# Exploring a minibinder for a tail assembly chaperone

The target is a tail assembly chaperone from Caudoviricetes.

Target sequence: MGNVFTLDSVREEVEREFAPVTVDMAEGSVVLRNVLRVPKLRRDKVFKLIDELDAATKDADGKPIPEEDLGFEHMERTAGSAIELIRLVADSDKLAEILCAALEDDVALTLAVFGKWMEVTQPGEAERSQS

Starting binder sequence: MMRLEMGNVVLTWEDDILRVRDKATGREVEVARGISSIPAGSPEYDEAWAKAKEIVRREFSGVAEEIALNLIDIFFYFREPLAYLEAWKSGRQ

Predicted structure:
Amino acid sequence: MGNVFTLDSVREEVEREFAPVTVDMAEGSVVLRNVLRVPKLRRDKVFKLIDELDAATKDADGKPIPEEDLGFEHMERTAGSAIELIRLVADSDKLAEILCAALEDDVALTLAVFGKWMEVTQPGEAERSQS
Amino acid sequence: MMRLEMGNVVLTWEDDILRVRDKATGREVEVARGISSIPAGSPEYDEAWAKAKEIVRREFSGVAEEIALNLIDIFFYFREPLAYLEAWKSGRQ
Repeated sequence: MGNVFTLDSVREEVEREFAPVTVDMAEGSVVLRNVLRVPKLRRDKVFKLIDELDAATKDADGKPIPEEDLGFEHMERTAGSAIELIRLVADSDKLAEILCAALEDDVALTLAVFGKWMEVTQPGEAERSQS
Repeated sequence: MMRLEMGNVVLTWEDDILRVRDKATGREVEVARGISSIPAGSPEYDEAWAKAKEIVRREFSGVAEEIALNLIDIFFYFREPLAYLEAWKSGRQ
């Protein structure tokens, strides 16, 4: 029994590892691409946004801010960056603008979409970030 | 101490106890505790989230209930991206 792959098995592994998030709306379905399926120019901006979000969880000395000290300002900042990221990863700029307009007044919904995207775009065993 | 306020409703998280208070009536309810020890995104996390919302639905009504549910969702949704940020940094190639 050597290393034998069926085409369907390989396709399933790729689809699982690089799965997108699809958001169904009355106007149509927008696909938020896995980060590795985003064209390089946009992908570089996505990583920059994630770096900025990570930096916002640190104080001026670069130390993590305790979770109990993060407030609404941090949550709104995260939601704003998430909306910018959604525009970068979406497969349709037109549908992305419709989605983002709905999200701009709803911090919880914005965080939900962003969190789901981050969860899905991070495939892998044990998800090295178990914490 | 985390404090989220929207309208007359305040959500606080202090000493790992999550509370919701309606300033108009003075009603305050503990909706969860010990959340900091529960991995975000785990089944136990989702269970705590659902129980917190069940308590809010039972103890509040009208606009206060709607706001409280929204603040609960903001709290629980916000902590998930935080848990994923380190994996993103070390796992992106």

All structures and binding effects here are computed, and only experiments could confirm them.

## 1. What does Glu5Asn do in the binder's first strand?

Prediction: Binding is much weaker than for the starting design, which remains the parent. Glu5 only grazes target Phe72, so its contacts don't explain the cost of a shorter, neutral side chain. The variant cannot be placed reliably on the target.

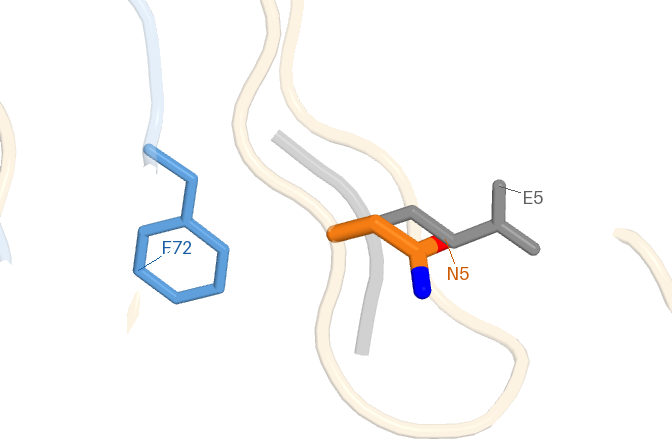
Glu5Asn near target Phe72, overlaid on the parent's pose, with the old side chain gray, the new one orange and the target blue. Dashes in these pictures mark polar contacts in a single prediction; some don't hold up in repeat predictions, and the text doesn't count them.

## 2. How does Asp16Gln + Arg92Asn fare?

Prediction: The pair weakens binding and leaves the pose uncertain. In the binder's loops, Asp16 makes a backbone hydrogen bond to target Glu68 despite their like charges, while Arg92 hydrogen-bonds to target Phe47's backbone and forms a salt bridge with Asp51. Losing the arginine may outweigh any relief from repulsion.

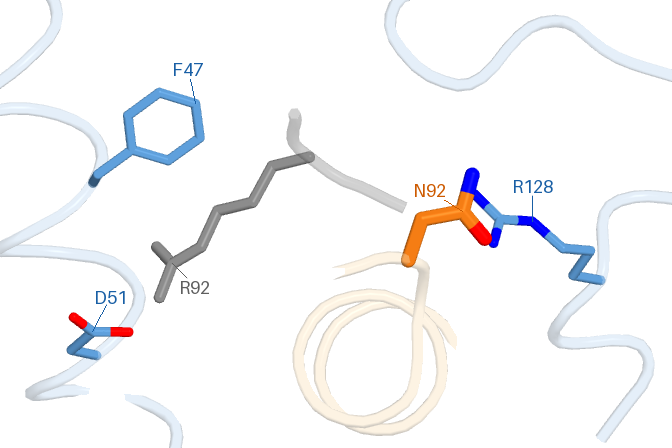
Arg92Asn on the parent's pose, with target Phe47, Asp51 and Arg128.

## 3. What about Leu85Tyr + Lys89Tyr in the second helix?

Prediction: Binding is far weaker, with no dependable pose. Both original residues rest against target Asp54, and Lys89 pairs with its charge. Tyrosines remove that attraction and may crowd the site.

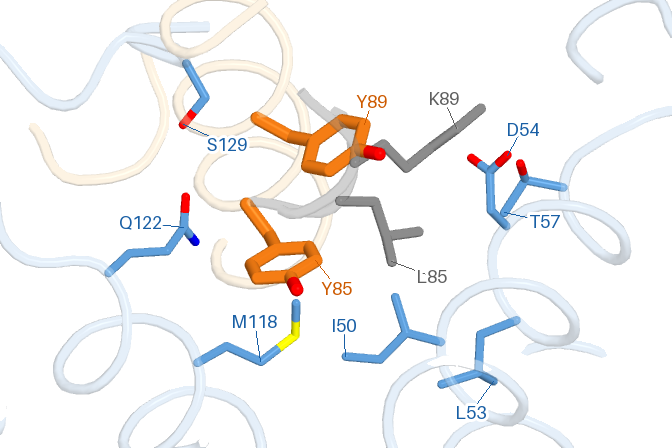
Leu85Tyr + Lys89Tyr on the parent's pose, near target Ile50, Leu53, Asp54 and Met118.

## 4. Does Met1Tyr matter at the binder's tip?

Prediction: Yes, binding becomes much weaker. Met1 hydrogen-bonds to target Glu68 and Asp69 through backbone atoms that tyrosine also has. With the new pose unresolved, the cause is unclear.

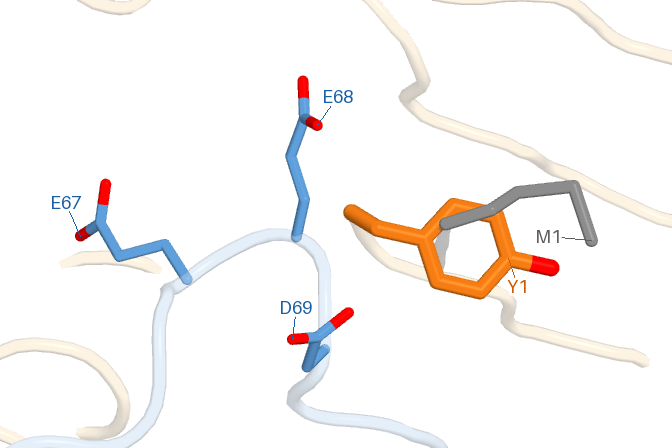
Met1Tyr on the parent's pose, beside target Glu67, Glu68 and Asp69.

## 5. How does the second helix take Ile74Tyr?

Prediction: Much weaker binding results, without a clear placement. Binder Ile74 nestles among target Phe72, Met75, Val107 and Ala108. This hydrophobic patch probably suits a compact, branched side chain better than a large ring with a polar tip.

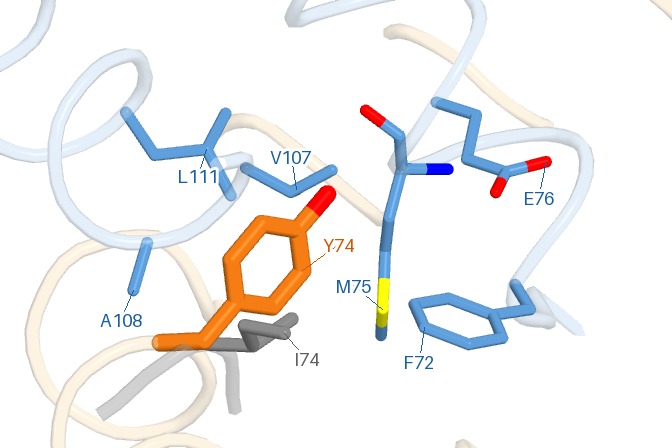
Ile74Tyr on the parent's pose, among target Phe72, Met75, Val107 and Ala108.

## 6. What follows from Met6Trp + Ala87Met?

Prediction: The variant binds far more weakly, and its position is uncertain. Binder Met6, in the first strand, skims target Phe72, while Ala87, in the second helix, just reaches target Gln122. There may be little room for extra bulk at one or both sites.

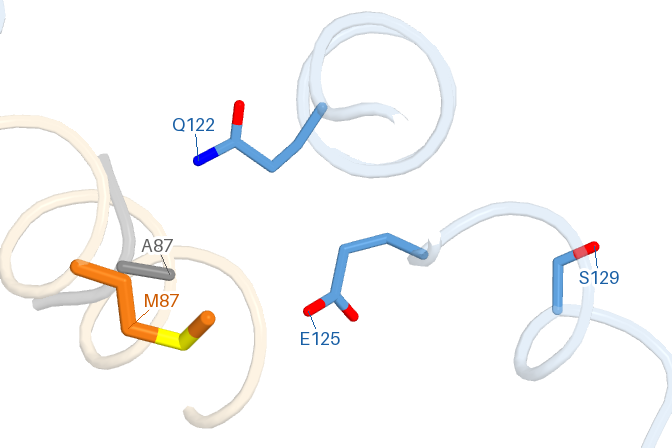
Ala87Met with target Gln122, Glu125 and Ser129.

## 7. What happens with Glu14Gln + Ile74Phe?

Prediction: Binding is again much weaker, with no trustworthy pose. Glu14, in the binder's second strand, hardly meets target Glu68. Phenylalanine lacks tyrosine's hydroxyl, so ring bulk may be the shared problem at binder position 74, though Glu14Gln could contribute.

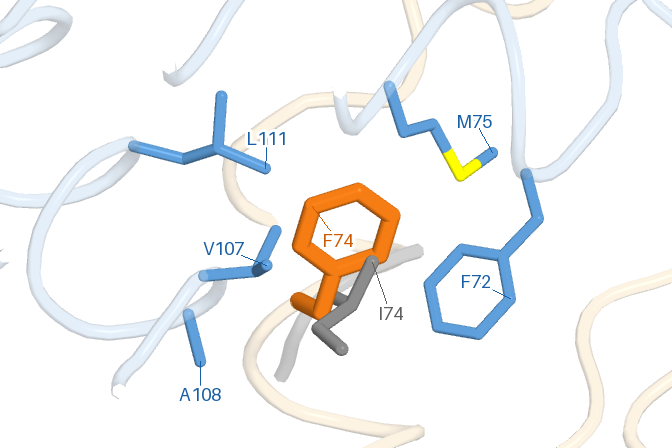
Ile74Phe on the parent's pose, with target Phe72, Met75, Val107 and Ala108.

## 8. How does Leu71Phe + Asp73Arg compare with the parent?

Prediction: It binds much more weakly and cannot be positioned with confidence. On the binder's second helix, Leu71 brushes target Phe72 and Asp73 brushes target Ala108. Added bulk or the charge reversal could be responsible.

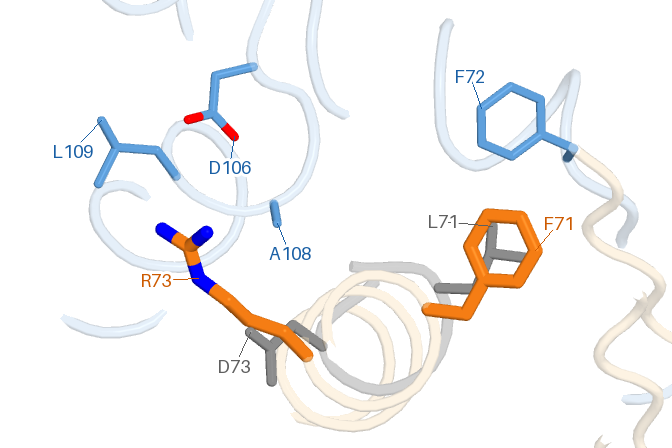
Leu71Phe + Asp73Arg with target Phe72, Asp106, Ala108 and Leu109.

## 9. What does Glu80Leu + Leu85Ile change?

Prediction: Binding is stronger, and this variant becomes the parent. In the binder's second helix, Leu85 lies against target Asp54, whereas Ile85 also reaches the hydrophobic Ile50, Leu53 and Met118. Binder position 80 has no consistent contact before or after, and binder Arg92 loses its salt bridge to target Asp51. Isoleucine's shape plausibly fits better, but neither mutation is tested alone.

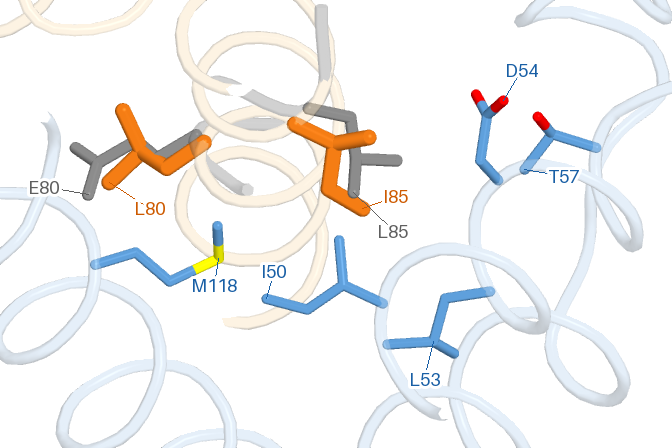
Glu80Leu + Leu85Ile with target Ile50, Leu53, Asp54 and Met118.

## 10. Where does Met2Trp + Arg79Tyr lead?

Prediction: Binding is far weaker, and the pose is in doubt. In the parent, first-strand Met2 hydrogen-bonds to target Glu68 backbone to backbone and lies against Met75, while second-helix Arg79 forms a salt bridge with target Glu67. Tyrosine cannot supply that charge, and tryptophan may disturb the strand's fit.

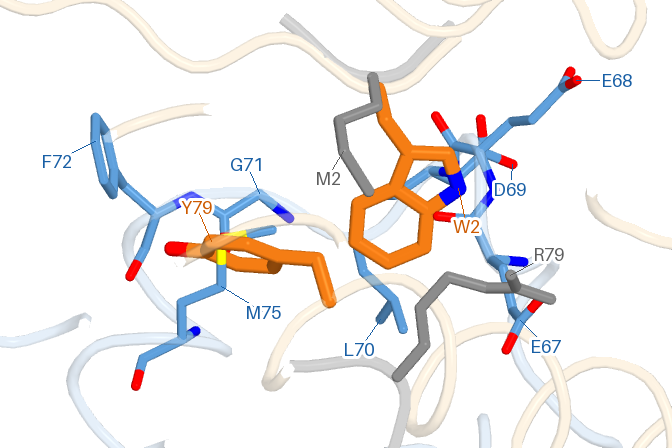
Met2Trp + Arg79Tyr on the parent's pose, near target Glu67, Glu68 and Met75.

## 11. What does Leu71Phe do alone?

Prediction: It weakens binding. In the current parent, Leu71 sits against target Phe72. The new phenylalanine keeps no regular contact, and binder Ile74 also loses touch with Phe72, suggesting that the ring disrupts local packing.

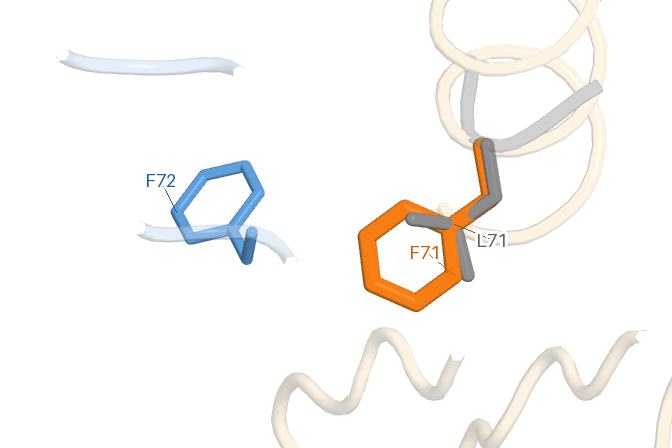
Leu71Phe beside target Phe72.

## 12. What is the effect of Arg21Tyr + Trp49Phe?

Prediction: Binding is much stronger, and both mutations join the parent. Neither position 21, in the binder's third strand, nor 49, in its first helix, steadily touches the target before or after. Elsewhere, binder Phe78 gains packing against target Leu111, binder Pro81 meets target Thr78, and binder Arg92 regains its salt bridge to target Asp51. The benefit may be indirect, through how the fold presents its second helix.

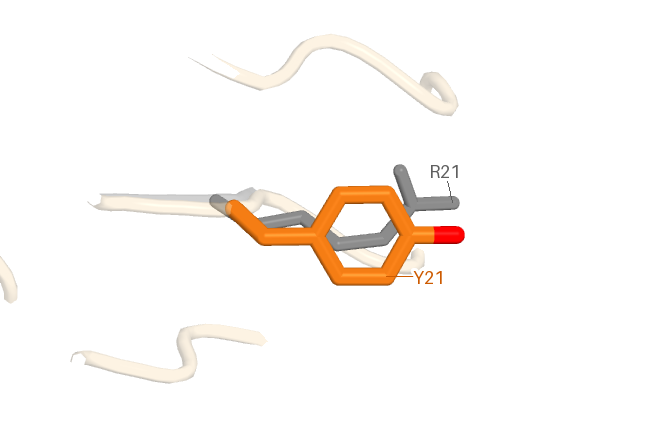
Arg21Tyr, with no target residue near enough to draw.

## 13. How does Trp13Tyr + Tyr77Asn turn out?

Prediction: This variant binds more weakly. In the binder's second strand, Trp13 covers target Glu67 and Glu68, but tyrosine keeps only Glu67. In the second helix, Asn77 still touches target Leu111 and Ala112, and trades packing against Ala108 for a hydrogen bond to its backbone. That bond may not repay the lost aromatic surface.

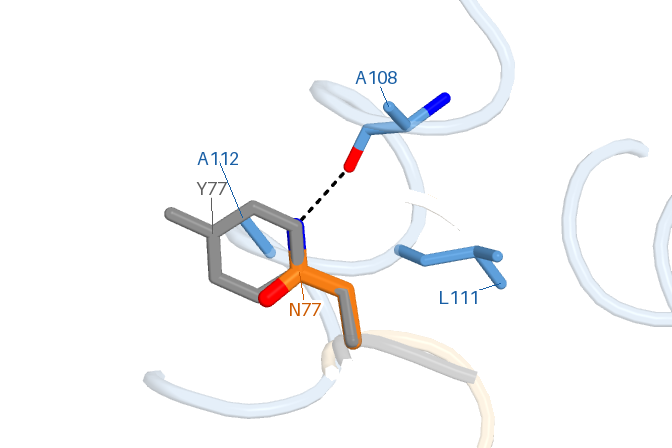
Tyr77Asn with target Ala108, Leu111 and Ala112.

## 14. What does Pro81Val do within the second helix?

Prediction: It strengthens binding and is carried forward. Binder Pro81 contacts target Thr78, Phe114 and Gly115, while valine contacts Leu111 and Phe114. Valine may suit this hydrophobic surface better, and it supplies the backbone NH that proline lacks for helical hydrogen bonding. The gain comes despite binder Met1 losing its backbone hydrogen bond with target Glu68.

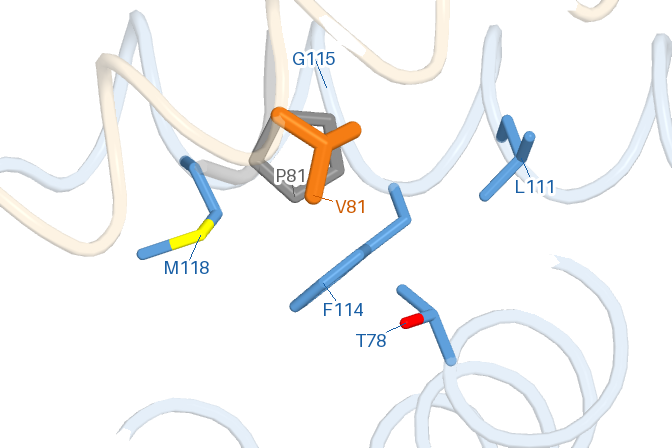
Pro81Val with target Thr78, Leu111, Phe114 and Gly115.

## 15. Does Trp13Tyr + Glu86Arg shift binding?

Prediction: Binding is essentially unchanged, so the parent stays. In the binder's second helix, Arg86 removes a like charge near target Asp54 and hydrogen-bonds to Thr57, while binder Tyr13 keeps only target Glu68. Binder Met1 recovers its backbone bond and Arg79 and Leu82 gain packing, but Phe78 loses target Leu111. These gains and losses may cancel.

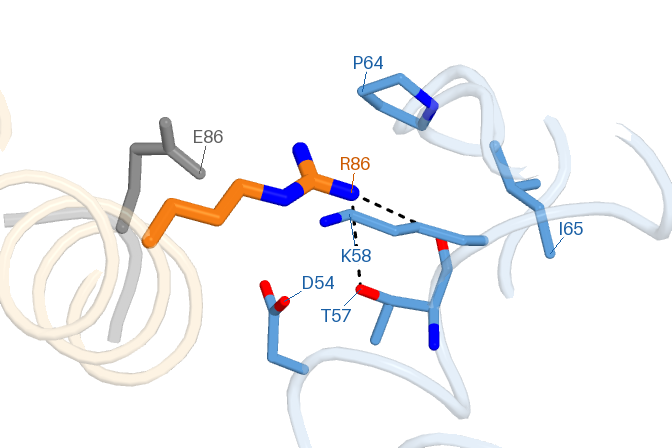
Glu86Arg near target Asp54, Thr57 and Lys58.

## 16. What comes of Leu4Arg + Leu71Val?

Prediction: Binding is weaker. In the binder's first strand, Leu4 lies across target Gly71, Phe72 and Met75. Arginine keeps only Phe72 of these and adds a salt bridge to target Glu76. Binder Val71 still touches target Phe72, and binder Ile74 regains that contact. The salt bridge may not compensate for lost hydrophobic packing, although the smaller valine could also matter.

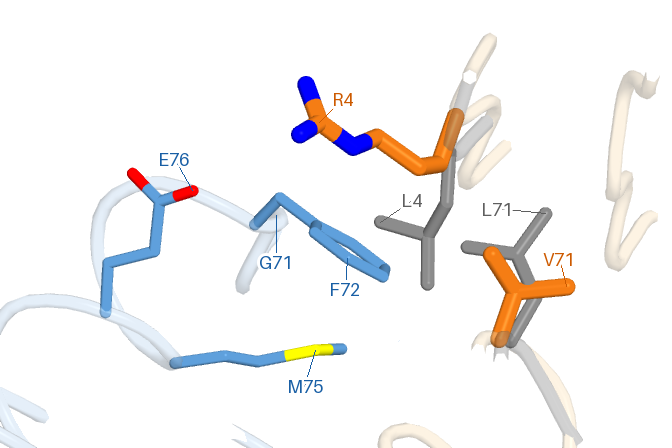
Leu4Arg + Leu71Val with target Gly71, Phe72, Met75 and Glu76.

## What does this target want from a binder?

The best design is variant 14, carrying Arg21Tyr + Trp49Phe + Glu80Leu + Pro81Val + Leu85Ile. Its predicted binding is much stronger than the starting design's, and its interface is confidently modelled.

Final binder sequence: MMRLEMGNVVLTWEDDILRVYDKATGREVEVARGISSIPAGSPEYDEAFAKAKEIVRREFSGVAEEIALNLIDIFFYFRLVLAYIEAWKSGRQ

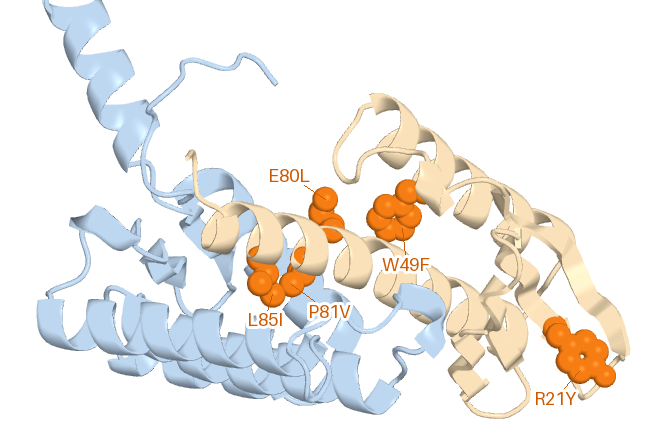
The final complex, with the target pale blue, the binder pale orange and the mutated side chains as orange spheres.

The predictions favor a hydrophobic face on the binder's second helix. Aliphatic Leu71, Ile74, Val81 and Ile85 meet a target surface that includes Phe72, Met75, Leu111, Phe114 and Met118. Aromatic Tyr77, Phe78, Tyr84 and Trp88 extend the binder's face, though only Tyr77 among these is varied. On the strands, the modelled interface uses nonpolar Met2 and Leu4 against target Met75, and Trp13 against target Glu67 and Glu68.

Positive side chains complement the target's acids: binder Arg79, Lys89 and Arg92 pair with target Glu67, Asp54 and Glu127, respectively, in the final model. Away from the interface, the predictions favor binder Tyr21 and Phe49 together.

They disfavor aromatic rings at binder positions 1, 71 and 74. Less directly, the paired mutations argue against removing those positive charges or trading hydrophobic packing at positions 4 and 77 for polar contacts.